Mutating a minibinder against a GNAT family acetyltransferase

The target is a GNAT family N-acetyltransferase from Actinomycetota.

Target sequence: MSEHRVWVASVAEADEVTRLLIGFRNDLGYDWPSDQSFVDGVAKLISGDSTDYLLGAIGEGPAAGVCQLRFRYGLWQAGNDCLLEDLFIEEPARGSGLGRAMTEFAIQHASTTRDSRRIELDVNEENKPALKLYESLGFGIKNSHGGRDLYLRRNLGADA

Starting binder, a 91-residue minibinder: SEYPGLSKKEQIFLRALYKNMRRLGEAKEPGQKIFLANKVLNLVDALKRMAEADEKMSEETRTKLLGDLDKIEADIERRKAEAEAEAAAQQ

Predicted structure:
Amino acid sequence: MSEHRVWVASVAEADEVTRLLIGFRNDLGYDWPSDQSFVDGVAKLISGDSTDYLLGAIGEGPAAGVCQLRFRYGLWQAGNDCLLEDLFIEEPARGSGLGRAMTEFAIQHASTTRDSRRIELDVNEENKPALKLYESLGFGIKNSHGGRDLYLRRNLGADA
Amino acid sequence: SEYPGLSKKEQIFLRALYKNMRRLGEAKEPGQKIFLANKVLNLVDALKRMAEADEKMSEETRTKLLGDLDKIEADIERRKAEAEAEAAAQQ
Repeated sequence: MSEHRVWVASVAEADEVTRLLIGFRNDLGYDWPSDQSFVDGVAKLISGDSTDYLLGAIGEGPAAGVCQLRFRYGLWQAGNDCLLEDLFIEEPARGSGLGRAMTEFAIQHASTTRDSRRIELDVNEENKPALKLYESLGFGIKNSHGGRDLYLRRNLGADA
Repeated sequence: SEYPGLSKKEQIFLRALYKNMRRLGEAKEPGQKIFLANKVLNLVDALKRMAEADEKMSEETRTKLLGDLDKIEADIERRKAEAEAEAAAQQ
């Protein structure tokens, strides 16, 4: 029996995807966005053609891991580009290798199912375990010129 | 088309299924055959889950697609077992 199972969630599995993503929000110590926001957002994304959710489990156990893959045409890739987001493993399943198994599945899925030429992610630099995992799987931080591209953001909220 | 009314995602995965089945048929090394067989089996699983969950799909299309996927699965499992035996014999 396989130690890890990873698969692409169908729309019938939207509730499991949502449960795990709410668990991720809670693990980060946040209470926003609301649970209903996650329910509505997952329902919209999982039914579209540019988002795949992965679920992962240990043995015959219930889903204990989630990952979001978003696909878009990358002009500079001359082909599909994949953004790996929201990889989360529930605490009882951490240290089991499930995070690695899900990331390996994501790489292969992006390449062979979605014809992606690149898979990318962003990760907090203080998350050393995730950084070590991603580096061991071939992710790097240097651009083609040897420097680093910075991820910048600006809130556009309407709070006055 | 062979399966009328598929969603865009279903069409993407079905194309990937056929592409990887073709690559499997062309593969010569048992390790590559095992890798591609596993990829095809993952695609079969994903398509089955999508077909079972797609409320817009006609029952005629769903039944045909699931039946065809069952046949593909059986064939790929056989090819995988053959490739595994070939790999073991090369020791």

Every structure and every effect of a mutation described here is predicted by computer, not measured.

Is M50→F predicted to sacrifice binding strength? M50, on the binder's second helix, only grazes the target's S10.

Result: No, predicted strength improves, and this variant becomes the incumbent, the best design so far. F50 rests against both V8 and S10 of the target. Its flat ring probably covers nonpolar surface that methionine leaves exposed.

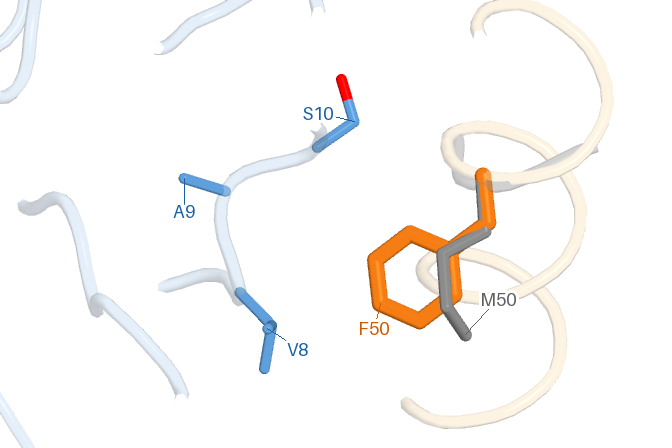
M50→F beside target V8, A9 and S10, with the old side chain in gray, the new one in orange and the target's residues in blue. In every panel, a dashed line is a polar contact in that particular model; a bond that most other predictions lack is treated as absent in the text.

Does K9→T/A16→N/K19→H disrupt the modelled association with the target? All three sit on the binder's first helix. K9 hydrogen bonds to the backbone of target I46, G48 and T51, lies against D49 and forms a salt bridge with D52, despite the like charge of R114 nearby. A16 touches target T113, and K19 pairs with target D115.

Result: Yes, predicted association is severely disrupted. The variant has no reliable placement on the target. Losing two charged anchors is a plausible cause, but the three mutations cannot be judged separately.

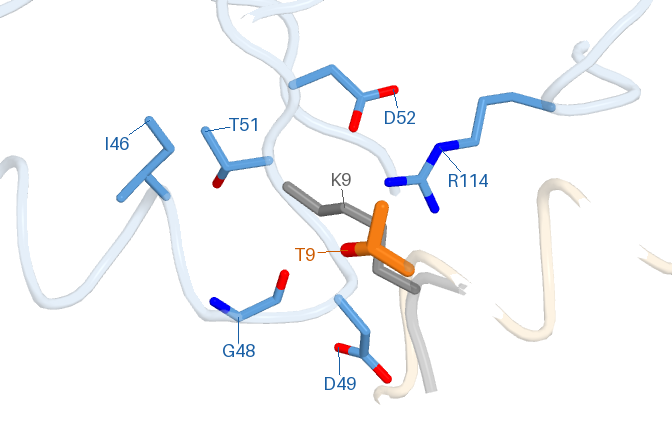
K9→T laid onto the earlier pose, with target I46, G48, D49, T51, D52 and R114.

Which direction does predicted binding move with N20→K? N20, on the first helix, hydrogen bonds to the backbone of the target's T112.

Result: Downward, and steeply. This single mutation leaves the docking uncertain. Asparagine's short amide seems well matched to that backbone, whereas lysine may be too long to make the same bond.

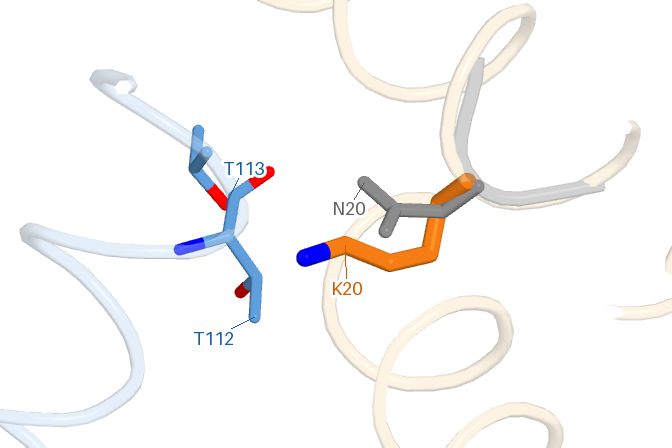
N20→K laid onto the earlier pose, with target T112 and T113.

How does the F50→W variant bind in the model, compared with the incumbent? The F50 ring lies on target V8 and S10.

Result: It is predicted to bind far more weakly. W50 keeps S10 but trades V8 for V11, and a new hydrogen bond from binder K39 to target Q108 does not compensate. The larger double ring apparently cannot settle where phenylalanine does.

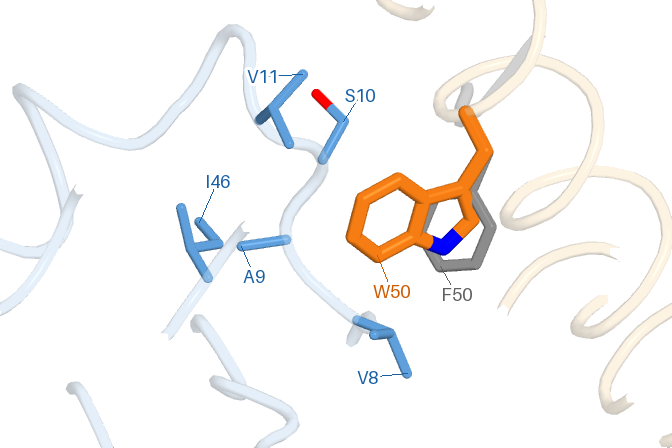
F50→W with target V8, A9, S10, V11 and I46.

Is A16→R/L43→G/R49→K expected to increase affinity? Binder A16 and L43, one from each of the first two helices, both touch target T113. Binder R49 lies against target W7 and forms a salt bridge with the target's E13.

Result: No; a large decrease is expected, and no convincing complex forms. Arginine may crowd T113, while glycine removes packing and tends to destabilize helices. Any of the three mutations could contribute.

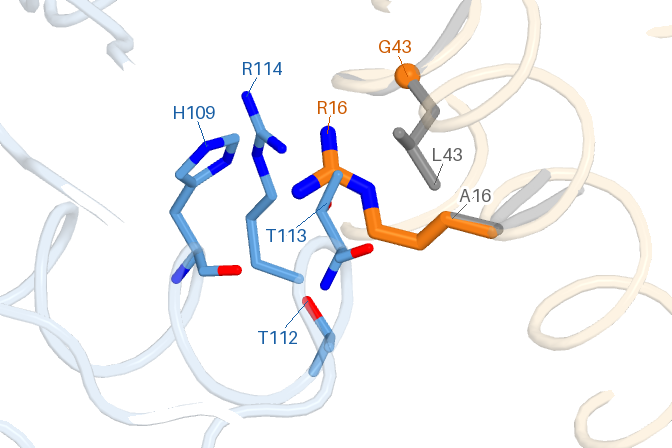
A16→R and L43→G laid onto the earlier pose, with target H109, T112, T113 and R114.

Would F13→E strengthen the binder's predicted grip? F13 projects from the first helix into a site lined by target V8, D52, H109 and T113.

Result: No, the predicted grip weakens greatly, and the binder's position becomes unreliable. Glutamate gives up the ring's broad packing and would put a negative charge near target D52, both likely to be costly.

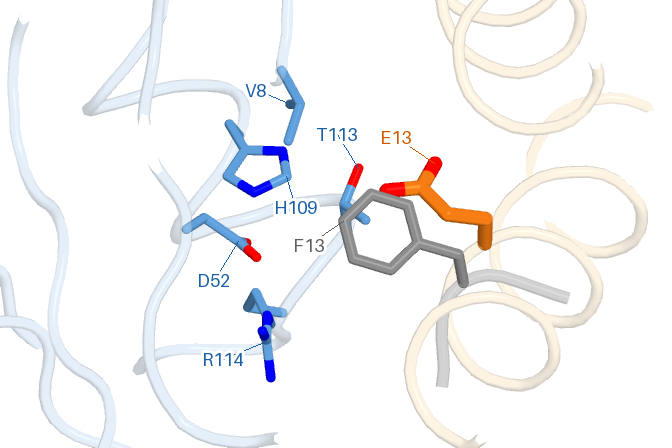
F13→E with target V8, D52, H109, T113 and R114.

Is F35→Y/N42→V/F50→L predicted to sacrifice binding strength? Along the binder's second helix, F35 leans on target Q108, N42 brushes F105, and F50 covers V8 and S10.

Result: Yes, predicted strength is sacrificed. Y35 hydrogen bonds to Q108 and V42 sits more fully against F105, but L50 reaches only S10. Losing V8 may outweigh the new contacts, though this combination does not isolate the cause.

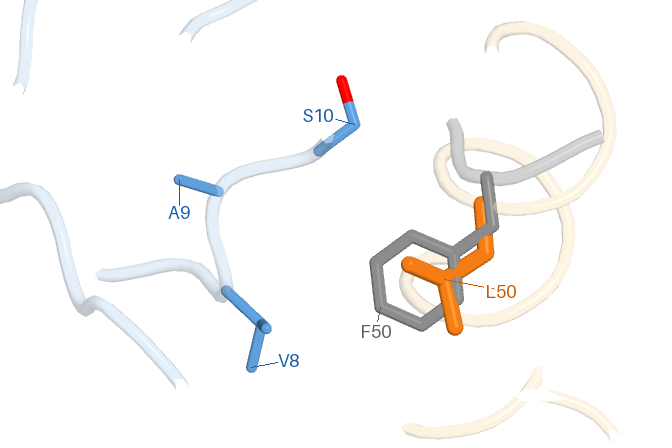
F50→L with target V8, A9 and S10.

Does F50→I disrupt the modelled association? Here the ring spanning target V8 and S10 is the only thing replaced.

Result: Yes, predicted association is heavily disrupted. I50 hardly reaches S10 and misses V8. Being hydrophobic is evidently not enough: of methionine, tryptophan, leucine, isoleucine and phenylalanine, only phenylalanine packs against V8, which suggests that shape decides this position.

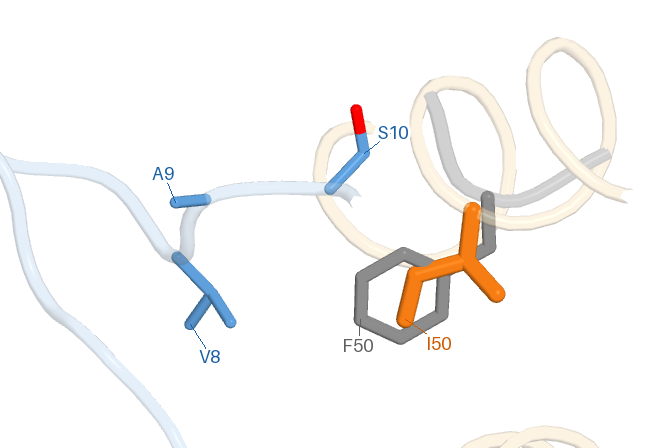
F50→I with target V8, A9 and S10.

Which direction does predicted binding move with K39→I? In the incumbent, K39 on the second helix rests against target Q108, with no salt bridge.

Result: Upward, and the variant becomes the incumbent. I39 contacts both Q108 and T112. This stretch of target helix seems to offer a packing surface, which a compact, branched hydrophobic side chain uses better than a flexible charged one.

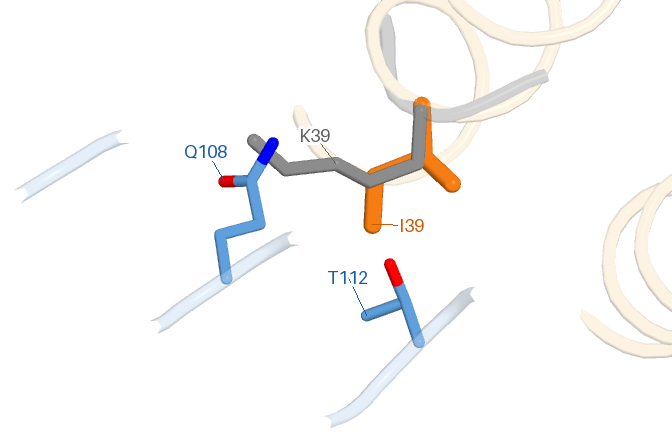
K39→I with target Q108 and T112.

How does the F13→Y variant bind in the model, compared with the incumbent? The mutation adds a hydroxyl to the ring that sits among target V8, D52, H109 and T113.

Result: It is predicted to bind about as well, so the incumbent stays. Y13 keeps that packing and hydrogen bonds to D52 and H109, while binder I12 loses touch with target R114. The new bonds may only repay the cost of taking the hydroxyl out of water.

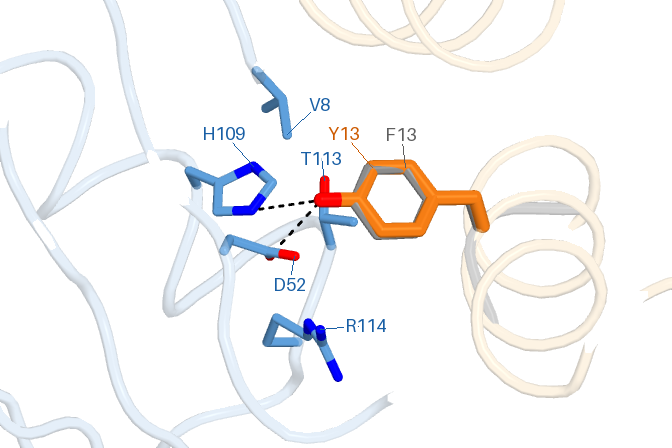
F13→Y with target V8, D52, H109, T113 and R114.

Is E26→G expected to increase affinity? E26 belongs to the binder's first helix and makes no consistent contact with the target.

Result: No; essentially no change is expected, and the mutation is not kept. G26 makes no lasting contact either. Elsewhere, a hydrogen bond from binder R49 to the backbone of target V8 disappears, at no evident cost.

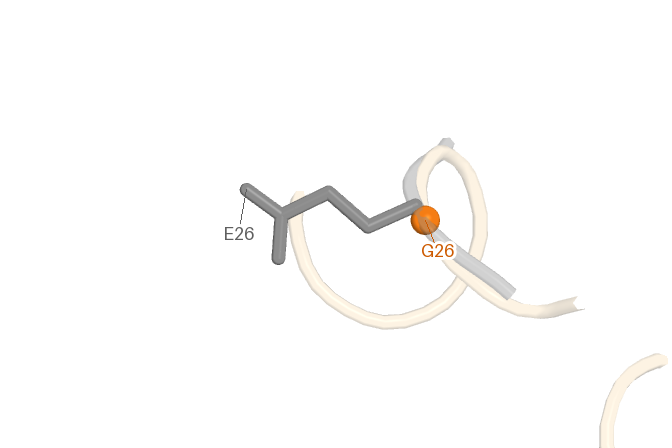
E26→G, with no target residue close enough to draw.

Would P30→A strengthen the predicted grip? P30 lies early in the binder's second helix and has no regular partner on the target.

Result: No, predicted binding stays roughly where it was, and the incumbent stands. A30 also stays clear of the target, which probably explains why the swap matters so little.

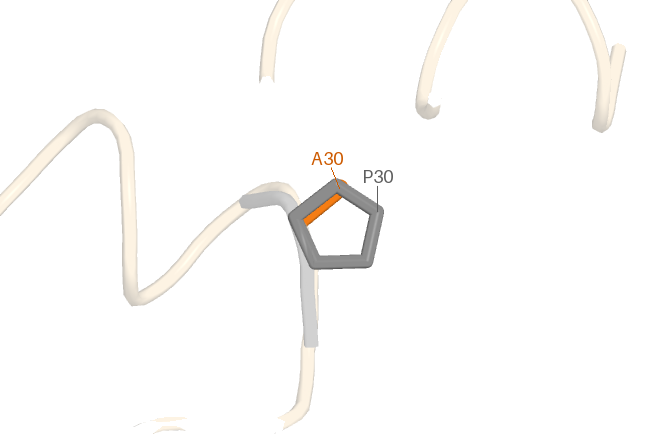
P30→A, with no target residue near enough to show.

Is R49→V predicted to sacrifice binding strength? In the incumbent, R49 lies against target W7, hydrogen bonds to the backbone of V8 and pairs with the target's E13.

Result: Yes, predicted strength drops. V49 loses all of these and only skims target S10. Arginine's length and positive charge appear to let it serve an aromatic and an acidic neighbor at once, which short, neutral valine cannot do.

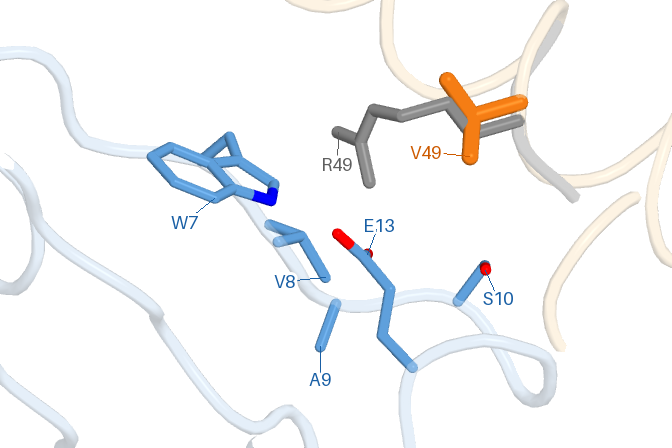
R49→V with target W7, V8, A9, S10 and E13.

Does F35→L/L43→I/E77→R disrupt the modelled association? Binder F35 rests on target Q108 and L43 on target T113, while E77, on the third helix, has no consistent target contact.

Result: No, predicted association is promoted, and this variant becomes the incumbent. L35 only grazes Q108, I43 stays on T113, and R77 remains out of contact. Binder N42 and A46 now pack against target F105 and V8 respectively, while R49 loses its backbone bond to V8. The second helix may be seating a little better, but no single mutation can take the credit.

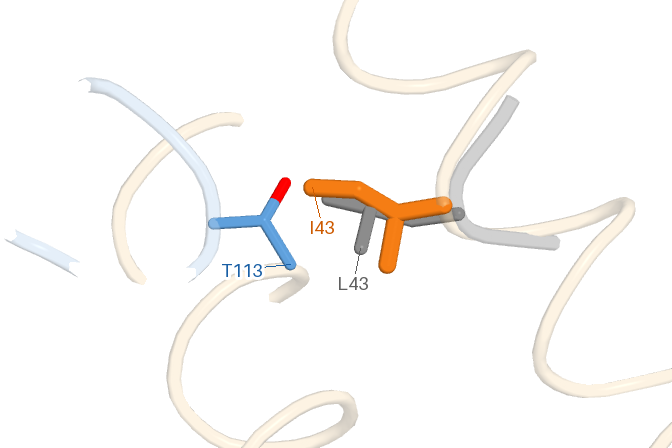
L43→I with target T113.

Which direction does predicted binding move with K9→V? Binder K9 still bonds to the backbone of target I46, G48 and T51, lies along D49 and pairs with D52.

Result: Sharply downward. The binder adopts a different pose, in which V9 merely brushes target G61. Valine has neither the reach nor the charged amino group to hold that loop, and this lone mutation suggests that the lysine helps set the binder's orientation.

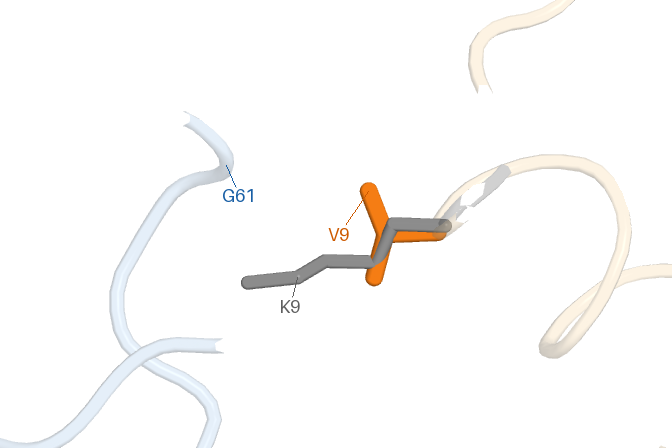
K9→V with target G61, the old binder laid onto the new pose.

How does the K9→N/F13→W/A53→I variant bind in the model, compared with the incumbent? Binder K9 holds the target loop around G48 and pairs with D52, F13 fills the site beside H109 and T113, and A53 touches target A12.

Result: It is predicted to bind far more weakly, with no dependable docking arrangement. Losing K9 could be enough, given the valine result. The bulkier W13 and I53 might also crowd the interface, but neither is tested alone.

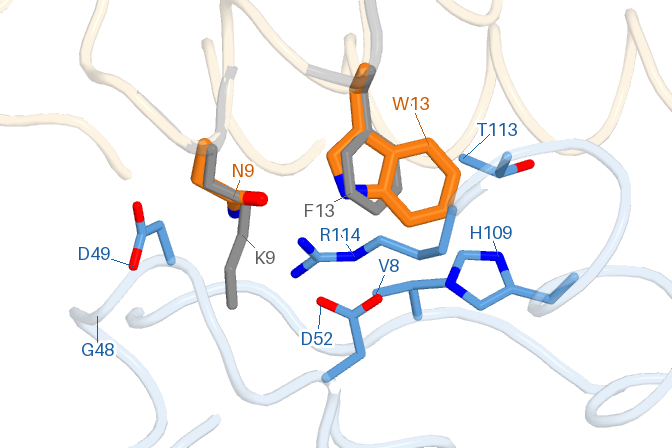
K9→N and F13→W laid onto the earlier pose, with target V8, G48, D49, D52, H109, T113 and R114.

The best design overall carries M50→F, K39→I and F35→L/L43→I/E77→R. It is predicted to bind far better than the starting binder, and its interface is modelled with confidence.

Final sequence: SEYPGLSKKEQIFLRALYKNMRRLGEAKEPGQKILLANIVLNIVDALKRFAEADEKMSEETRTKLLGDLDKIEADIRRRKAEAEAEAAAQQ

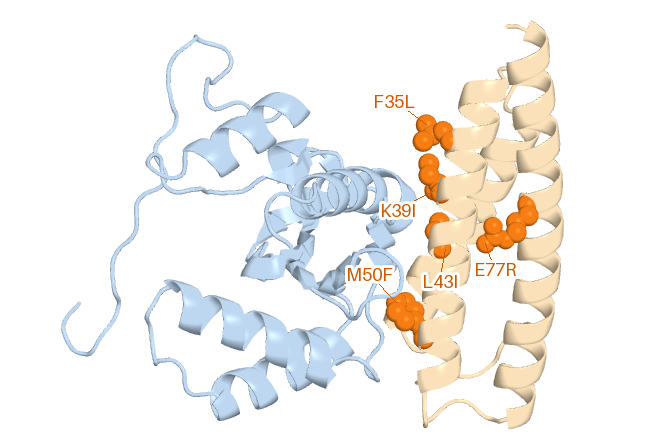
The final complex, with the target in pale blue, the binder in pale orange and the side chains that differ from the start as orange spheres.

So what does this target want? On the binder's first helix, the predictions favor lysine at 9 to engage the target's loop backbone and D52, phenylalanine or tyrosine at 13 for the site between V8, D52, H109 and T113, and asparagine at 20 for the backbone of T112. Binder K8 and K19 add salt bridges to target D49 and D115, though neither is tested alone.

On the second helix, they favor phenylalanine at 50 over target V8 and S10, arginine at 49 beside W7 and E13, and isoleucine at 39 against Q108 and T112. Binder I43 and N42 pack on target T113 and F105, and alanines at 16, 46 and 53 complete the fit, with less direct evidence for each.

The predictions argue against shortening K9 or R49 to valine, putting an acid at 13 or lysine at 20, and replacing F50 with a larger ring or an aliphatic side chain. Mutations at 26 and 30, away from the interface, bring no predicted gain. Nor do extra hydrogen bonds guarantee one: the favored designs keep the polar anchors and improve the packing around them.